Client: An arginine projects from a helix of NosL, from Desmospora activa, near a cluster of phenylalanines. That protein is my target, and I have a 94-residue minibinder for the site.

The target is: MKALIQQHQTMRISELSKRLQVSEMTVHRDLKPLIEEGLVSRTYGGVEWKTPVENQSRGCPLCERTGDQRLLYRLMLNDQQVETACCPHCGLIRHRQKRGQVVQVLCQDFFTNTTISAEHAWFVFDPQVEIGCCHPQVVSFASKETAERFIVGFGGSLHSHASASDQLHGNARACHSSQKGVDPS

The starting binder is: ERILEIINVKLKNEEEYRRFEELHREFDRKAEELIQKKISDKTIYVFGVYNYLERGVEVPEELLQFLRIKKSNLKKLAELVEEFMEKLEREFGQ

Computed backbone of the complex, before any changes:
Amino acid sequence: MKALIQQHQTMRISELSKRLQVSEMTVHRDLKPLIEEGLVSRTYGGVEWKTPVENQSRGCPLCERTGDQRLLYRLMLNDQQVETACCPHCGLIRHRQKRGQVVQVLCQDFFTNTTISAEHAWFVFDPQVEIGCCHPQVVSFASKETAERFIVGFGGSLHSHASASDQLHGNARACHSSQKGVDPS
Amino acid sequence: ERILEIINVKLKNEEEYRRFEELHREFDRKAEELIQKKISDKTIYVFGVYNYLERGVEVPEELLQFLRIKKSNLKKLAELVEEFMEKLEREFGQ
Repeated sequence: MKALIQQHQTMRISELSKRLQVSEMTVHRDLKPLIEEGLVSRTYGGVEWKTPVENQSRGCPLCERTGDQRLLYRLMLNDQQVETACCPHCGLIRHRQKRGQVVQVLCQDFFTNTTISAEHAWFVFDPQVEIGCCHPQVVSFASKETAERFIVGFGGSLHSHASASDQLHGNARACHSSQKGVDPS
Repeated sequence: ERILEIINVKLKNEEEYRRFEELHREFDRKAEELIQKKISDKTIYVFGVYNYLERGVEVPEELLQFLRIKKSNLKKLAELVEEFMEKLEREFGQ
């Protein structure tokens, strides 16, 4: 159970039950000690792996800072490596650097701190709150409607994953990390 | 400084900055009674919530849960913001 959750980073209870060939009641029972140890946390309909502290000793692959849990952008690579960017700003840039090697990308809904697919998430650029250390600031949401509601109170501009990626690349002067992350090739 | 931009307050000298910091700290202390989450930039979040109330738009439930604000305290939050804005206008001409 532990190794399977660690490999996939997030899994549904039903998928764990199916892959392990046990009841969902058995899955819930066997998850309890992993949750109590802090290795796994609950999500909507499943669980997710908590990133080990020792793997975070270097911080973000672009800016080397440690990110807020609510902002993390995780890249799962085809060599089974997982890179954790401090925020969607660095995550989107790193995703472009690693395209072709990226199997899956995960980020957080800012309000609920739930893990979502970054490719289907919605991103707000430059909200009025001071959230992260990177510029432009980028926060992510599970739905367009939630992102739009956030903007009513806090401002910023709304982007899909593709638009957010293009915004960081197409405006080279808007982000020094974006230029550095793209340039080394 | 970001908060000064959001509330559109211009301060002329170091004494006004010091006075603003006093008012800001008092505001934040009162806001702690209404926001149960320990968070930086508390003033900015309170003003964000106020923006919904001022526009007559429902505050997102997710935002209330994130900040740990009771709906019954939204009137007090609005009054706190309005009182703070009145103090700023009186002292700095905003």

Consultant: Every structure here is computed, and whether binding rises or falls is a prediction that no measurement has checked. Substitutions are always in the binder, and residues numbered above 100 are the target's.

Client: What does Arg2Lys with Phe66Pro do?

Consultant: It is predicted to impair binding severely, with no reliable placement on the target. Arg2, in helix 1, starts out hydrogen-bonded to the backbone from Pro127 to Val129 and salt-bridged to Glu130. Phe66, in helix 4, rests against target Arg70, Phe110 and Phe111. Proline removes that ring and may distort the helix.

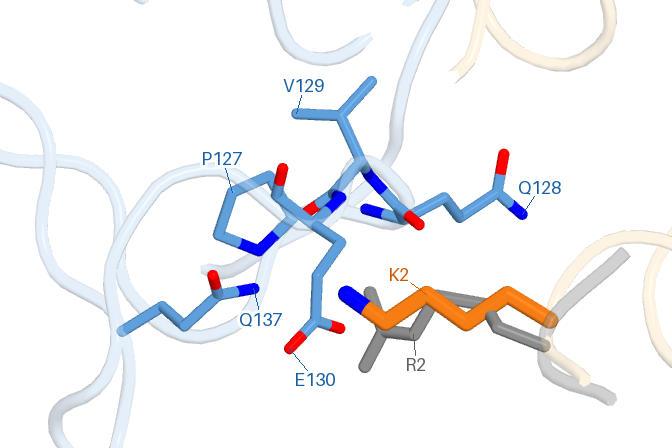
Arg2Lys is overlaid on the earlier pose near Pro127 to Glu130, with the old side chain gray, the new orange and target residues blue. In every panel, a dashed line is a polar contact in that particular model; the text follows the consensus of the predictions, so the two can differ.

Client: How about Asp41Gly, Tyr45Phe and Leu63Ile?

Consultant: This candidate comes out far ahead in the prediction and becomes the current lead. In helix 3, Phe45 keeps tyrosine's contacts with Val129 and Phe154 and adds Ile131; shedding the hydroxyl plausibly suits these nonpolar neighbors. Ile63, in helix 4, keeps Phe111 but loses Phe154. The loop at 41 stops grazing Glu130, perhaps easing repulsion between acids. No substitution can take sole credit.

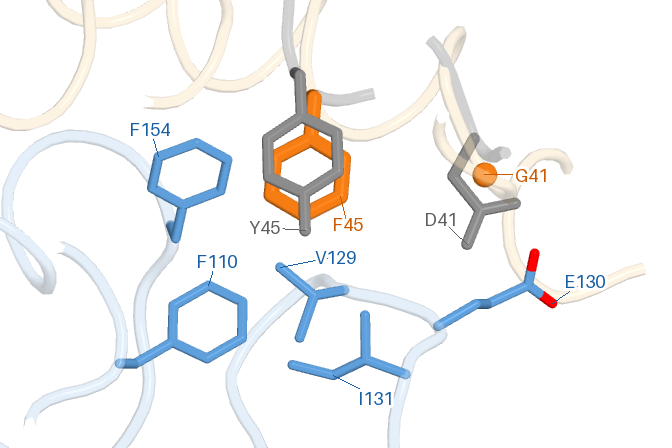
Tyr45Phe and Asp41Gly are shown with Val129, Glu130, Ile131 and Phe154.

Client: Building on that, Tyr17Phe, Phe45Pro and Phe66Asn?

Consultant: They score far below the current lead, and no credible complex emerges. Tyr17, in helix 2, has no lasting target contact, so the likelier causes are the lost interface rings and a proline inside helix 3.

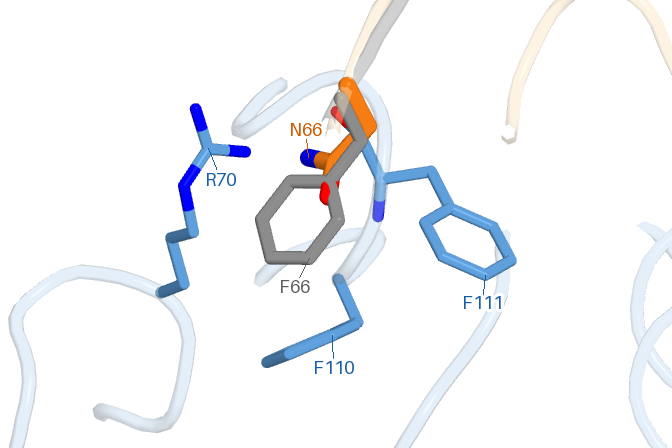
Phe66Asn is overlaid on the earlier pose beside target Arg70, Phe110 and Phe111.

Client: Ile6Met with Pro60Trp?

Consultant: Expect sharply reduced affinity, with the binder's position unresolved. In the current lead, Ile6 in helix 1 touches Gln128, and Pro60, in the loop before helix 4, lies against Arg149. Tryptophan is much bulkier and lacks proline's backbone restraint.

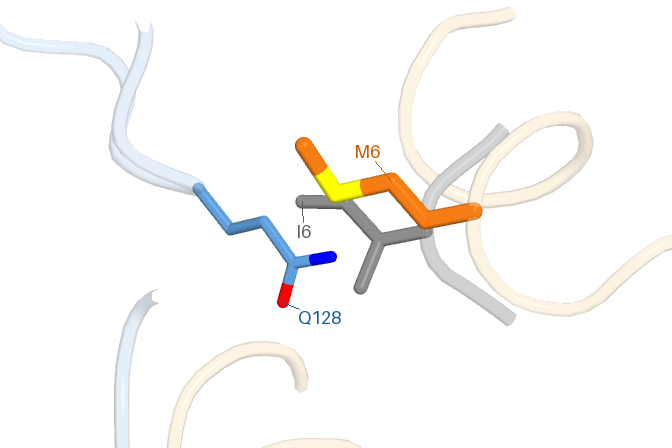
Ile6Met is overlaid on the earlier pose next to Gln128.

Client: Lys37Gln, Gly41Asp and Pro60Leu?

Consultant: The trio is greatly inferior by the score and yields no dependable arrangement. Glutamine removes a positive loop charge near target Arg70, which should be favorable in principle. Restoring Asp41 or losing the proline against Arg149 may outweigh that.

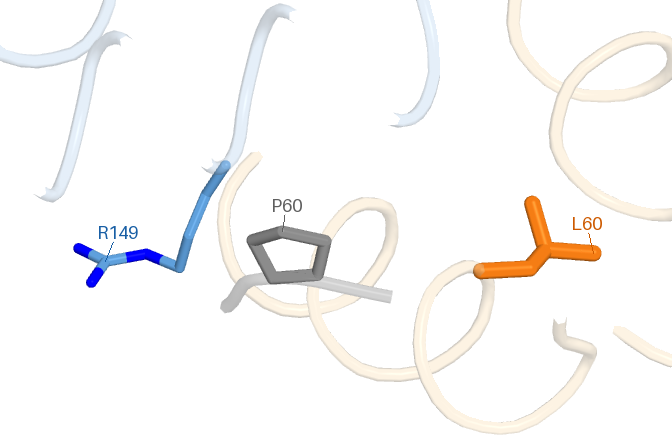
Pro60Leu is overlaid on the earlier pose beside Arg149.

Client: Gly48Leu and Asn51Leu?

Consultant: They come out far behind in the prediction, without a trustworthy docking. Both sit in helix 3. Gly48 skims Gly153 and Phe154, where a side chain may not fit, and leucine cannot reproduce Asn51's hydrogen bond to the Gly153 backbone.

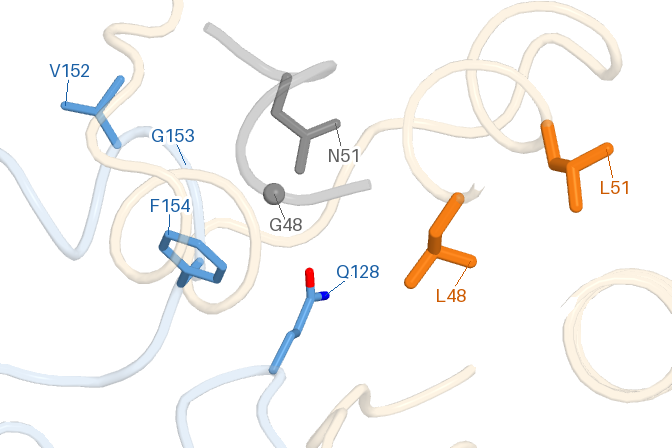
Gly48Leu and Asn51Leu are overlaid on the earlier pose near Val152, Gly153 and Phe154.

Client: Arg2Lys again, this time with Phe66Arg?

Consultant: Binding is predicted to be badly impaired, and placement is again uncertain. Arg2 now bonds to the Pro127 backbone and leans on Glu130, which shorter lysine may not match. Arg66 would bring a positive charge to the phenylalanine patch beside target Arg70.

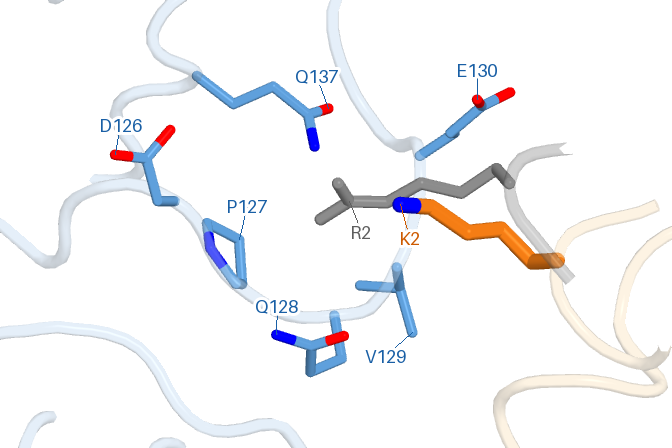
Arg2Lys is shown with Pro127, Gln128, Val129 and Glu130.

Client: Phe45Asn with Pro60Asp?

Consultant: That scores far below the current lead, with no convincing fit. Small, polar asparagine is a poor stand-in for a ring against Val129, Ile131 and Phe154. Aspartate could in principle pair with Arg149, but nothing here shows it doing so.

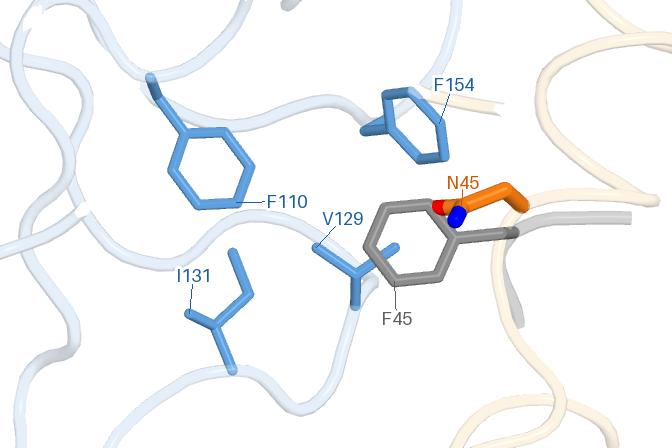
Phe45Asn is shown with Phe110, Val129, Ile131 and Phe154.

Client: Glu1Ala, Ser40Ala and Glu62Lys?

Consultant: These are expected to reduce affinity, and the binder docks differently. Glu62, in helix 4, touches Phe111 and forms a salt bridge with Arg149; Lys62 instead meets target Asp68 and Ile131. Charge reversal is the likely cause, since the loop residues Glu1 and Ser40 have little or no target contact.

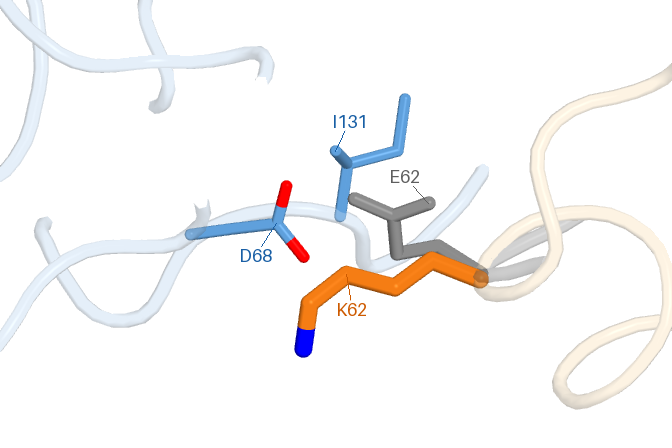
Glu62Lys is shown near target Asp68 and Ile131, with the old binder overlaid on the new pose.

Client: Arg2Gln with Phe66Asp?

Consultant: The pair falls far behind in the prediction and cannot be placed reliably. Glutamine gives up the positive charge near Glu130. Aspartate might complement target Arg70, but it offers Phe110 and Phe111 little nonpolar surface.

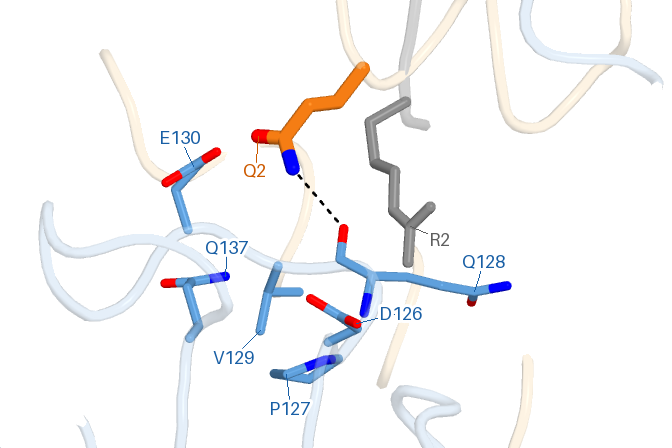
Arg2Gln is shown with Pro127, Gln128, Val129 and Glu130.

Client: Ile6Gln and Pro60Tyr?

Consultant: They are much inferior by the score, leaving the complex undefined. The residues touching Gln128 and Arg149 change together, so blame cannot be divided, though losing Pro60 is a recurring suspect.

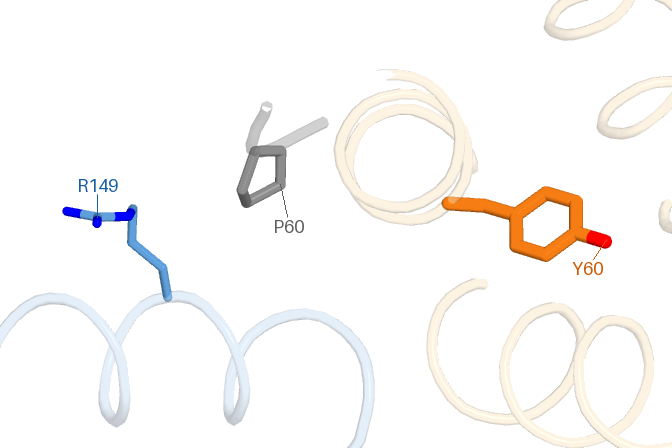
Pro60Tyr is overlaid on the earlier pose beside Arg149.

Client: Ile44Gly with Met85Lys?

Consultant: This is predicted to improve binding and becomes the current lead. Ile44, in helix 3, presses on Val129 and Glu130, whereas glycine only brushes Gln128, Val129 and Phe154. Position 85, in helix 5, has no lasting target contact either way. Less bulk might let helix 3 settle better, but the contacts do not explain the gain.

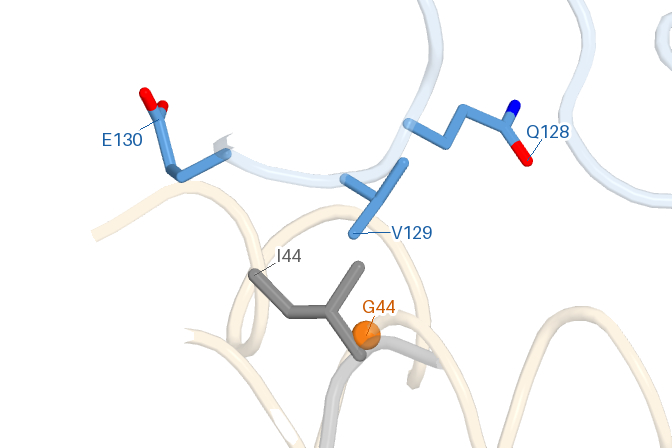
Ile44Gly is shown with Gln128, Val129 and Glu130.

Client: From there, Ile6Val, Arg55Tyr and Pro60Tyr?

Consultant: They score far below the current lead. Val6 hardly reaches Gln128. In helix 3, Tyr55 rests on Val152 in place of arginine's hydrogen bond to its backbone, while Tyr60 meets Phe111 rather than Arg149. The binder also loses Tyr52's hydrogen bond to Gly153 and Glu62's salt bridge, suggesting that the disturbance spreads.

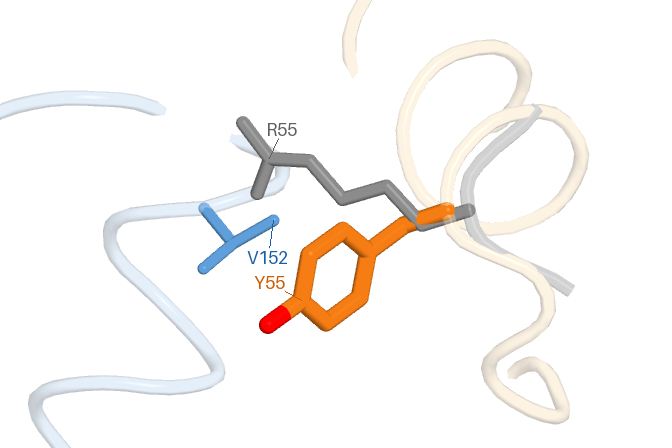
Arg55Tyr is shown beside Val152, with the old binder overlaid on the new pose.

Client: Lys42Leu with Arg55Ile?

Consultant: These helix 3 substitutions are expected to enhance affinity, and both carry forward into the current lead. Ile55 only grazes Val152, so arginine's hydrogen bond appears dispensable. Neither residue at 42 holds a target contact. The contacts leave this gain unexplained.

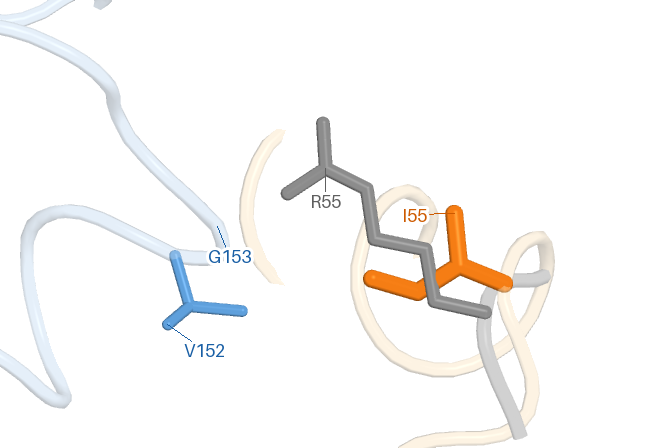
Arg55Ile is shown with Val152 and Gly153.

Client: Ile6Tyr and Phe66Ile?

Consultant: They come out far behind in the prediction. The binder shifts, neither new residue keeps a target contact, and Pro60 leaves Arg149. Ile6 was by now only brushing Gln128, so I suspect position 66, where being nonpolar may not suffice without a broad ring.

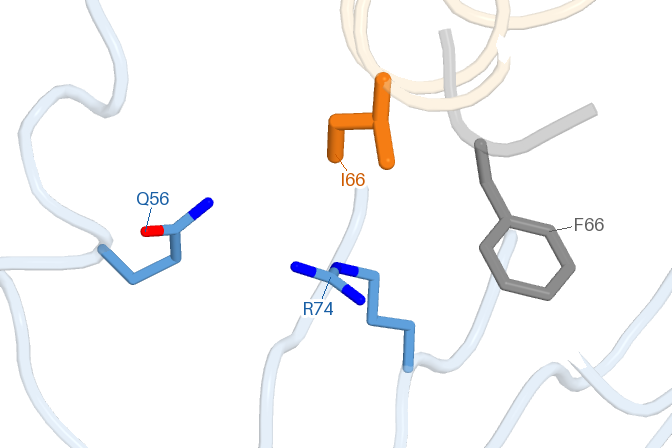
Phe66Ile is shown with target Gln56 and Arg74, with the old binder overlaid on the new pose.

Client: Gly48Val with Glu62Asp?

Consultant: The prediction is greatly impaired binding. Val48 gains packing against Arg149, Phe150 and Phe154, but the binder shifts: Phe45 leaves Val129 and Ile131, and Asn51 loses its hydrogen bond. The shorter Asp62 touches Thr112 and has no bridge to Arg149. Arg2 finds new backbone bonds, evidently without compensating. Added contacts can come at the expense of the overall fit.

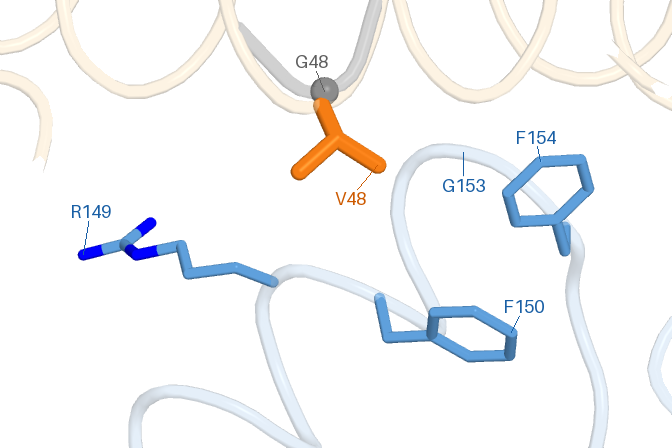
Gly48Val is shown with Arg149, Phe150, Gly153 and Phe154, with the old binder overlaid on the new pose.

Client: Lys37Met and Pro60Arg?

Consultant: They are far inferior by the score, with no reliable binding arrangement. Methionine removes the like charge near target Arg70, but Arg60 would introduce another beside Arg149 while giving up proline's rigidity.

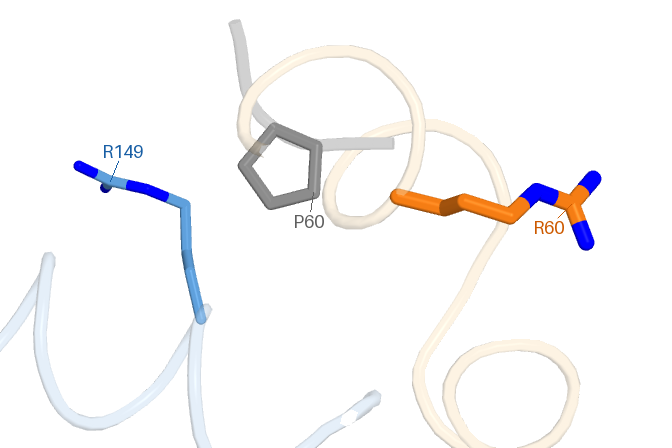
Pro60Arg is overlaid on the earlier pose beside Arg149.

Client: Which design is best overall, and what does this target want?

Consultant: The best carries Asp41Gly, Lys42Leu, Ile44Gly, Tyr45Phe, Arg55Ile, Leu63Ile and Met85Lys. It scores far above the start, with a confidently predicted interface.

Its sequence is: ERILEIINVKLKNEEEYRRFEELHREFDRKAEELIQKKISGLTGFVFGVYNYLEIGVEVPEEILQFLRIKKSNLKKLAELVEEFKEKLEREFGQ

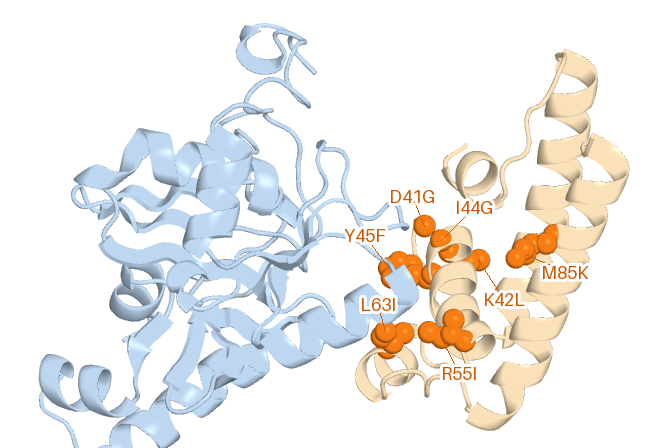
The whole final complex is shown with the target pale blue, the binder pale orange and side chains that differ from the start as orange spheres.

Consultant: The predictions favor aromatic rings on the target's nonpolar patches: Phe45 against Phe110, Val129, Ile131 and Phe154, and Phe66 against target Arg70, Phe110 and Phe111, with nonpolar Ile63 alongside. At Arg149 they favor compact, rigid Pro60 and an acid with Glu62's reach. Asn51 and Tyr52 supply hydrogen bonds to the target helix's backbone, though Tyr52 is never varied. Arg2 lies against Glu130, and glycine suits the close approach at 44 and 48.

They disfavor losing either phenylalanine, replacing Pro60, adding bulk at 48, and shortening or reversing the charge at 62. Since every candidate combines substitutions, each preference remains an inference.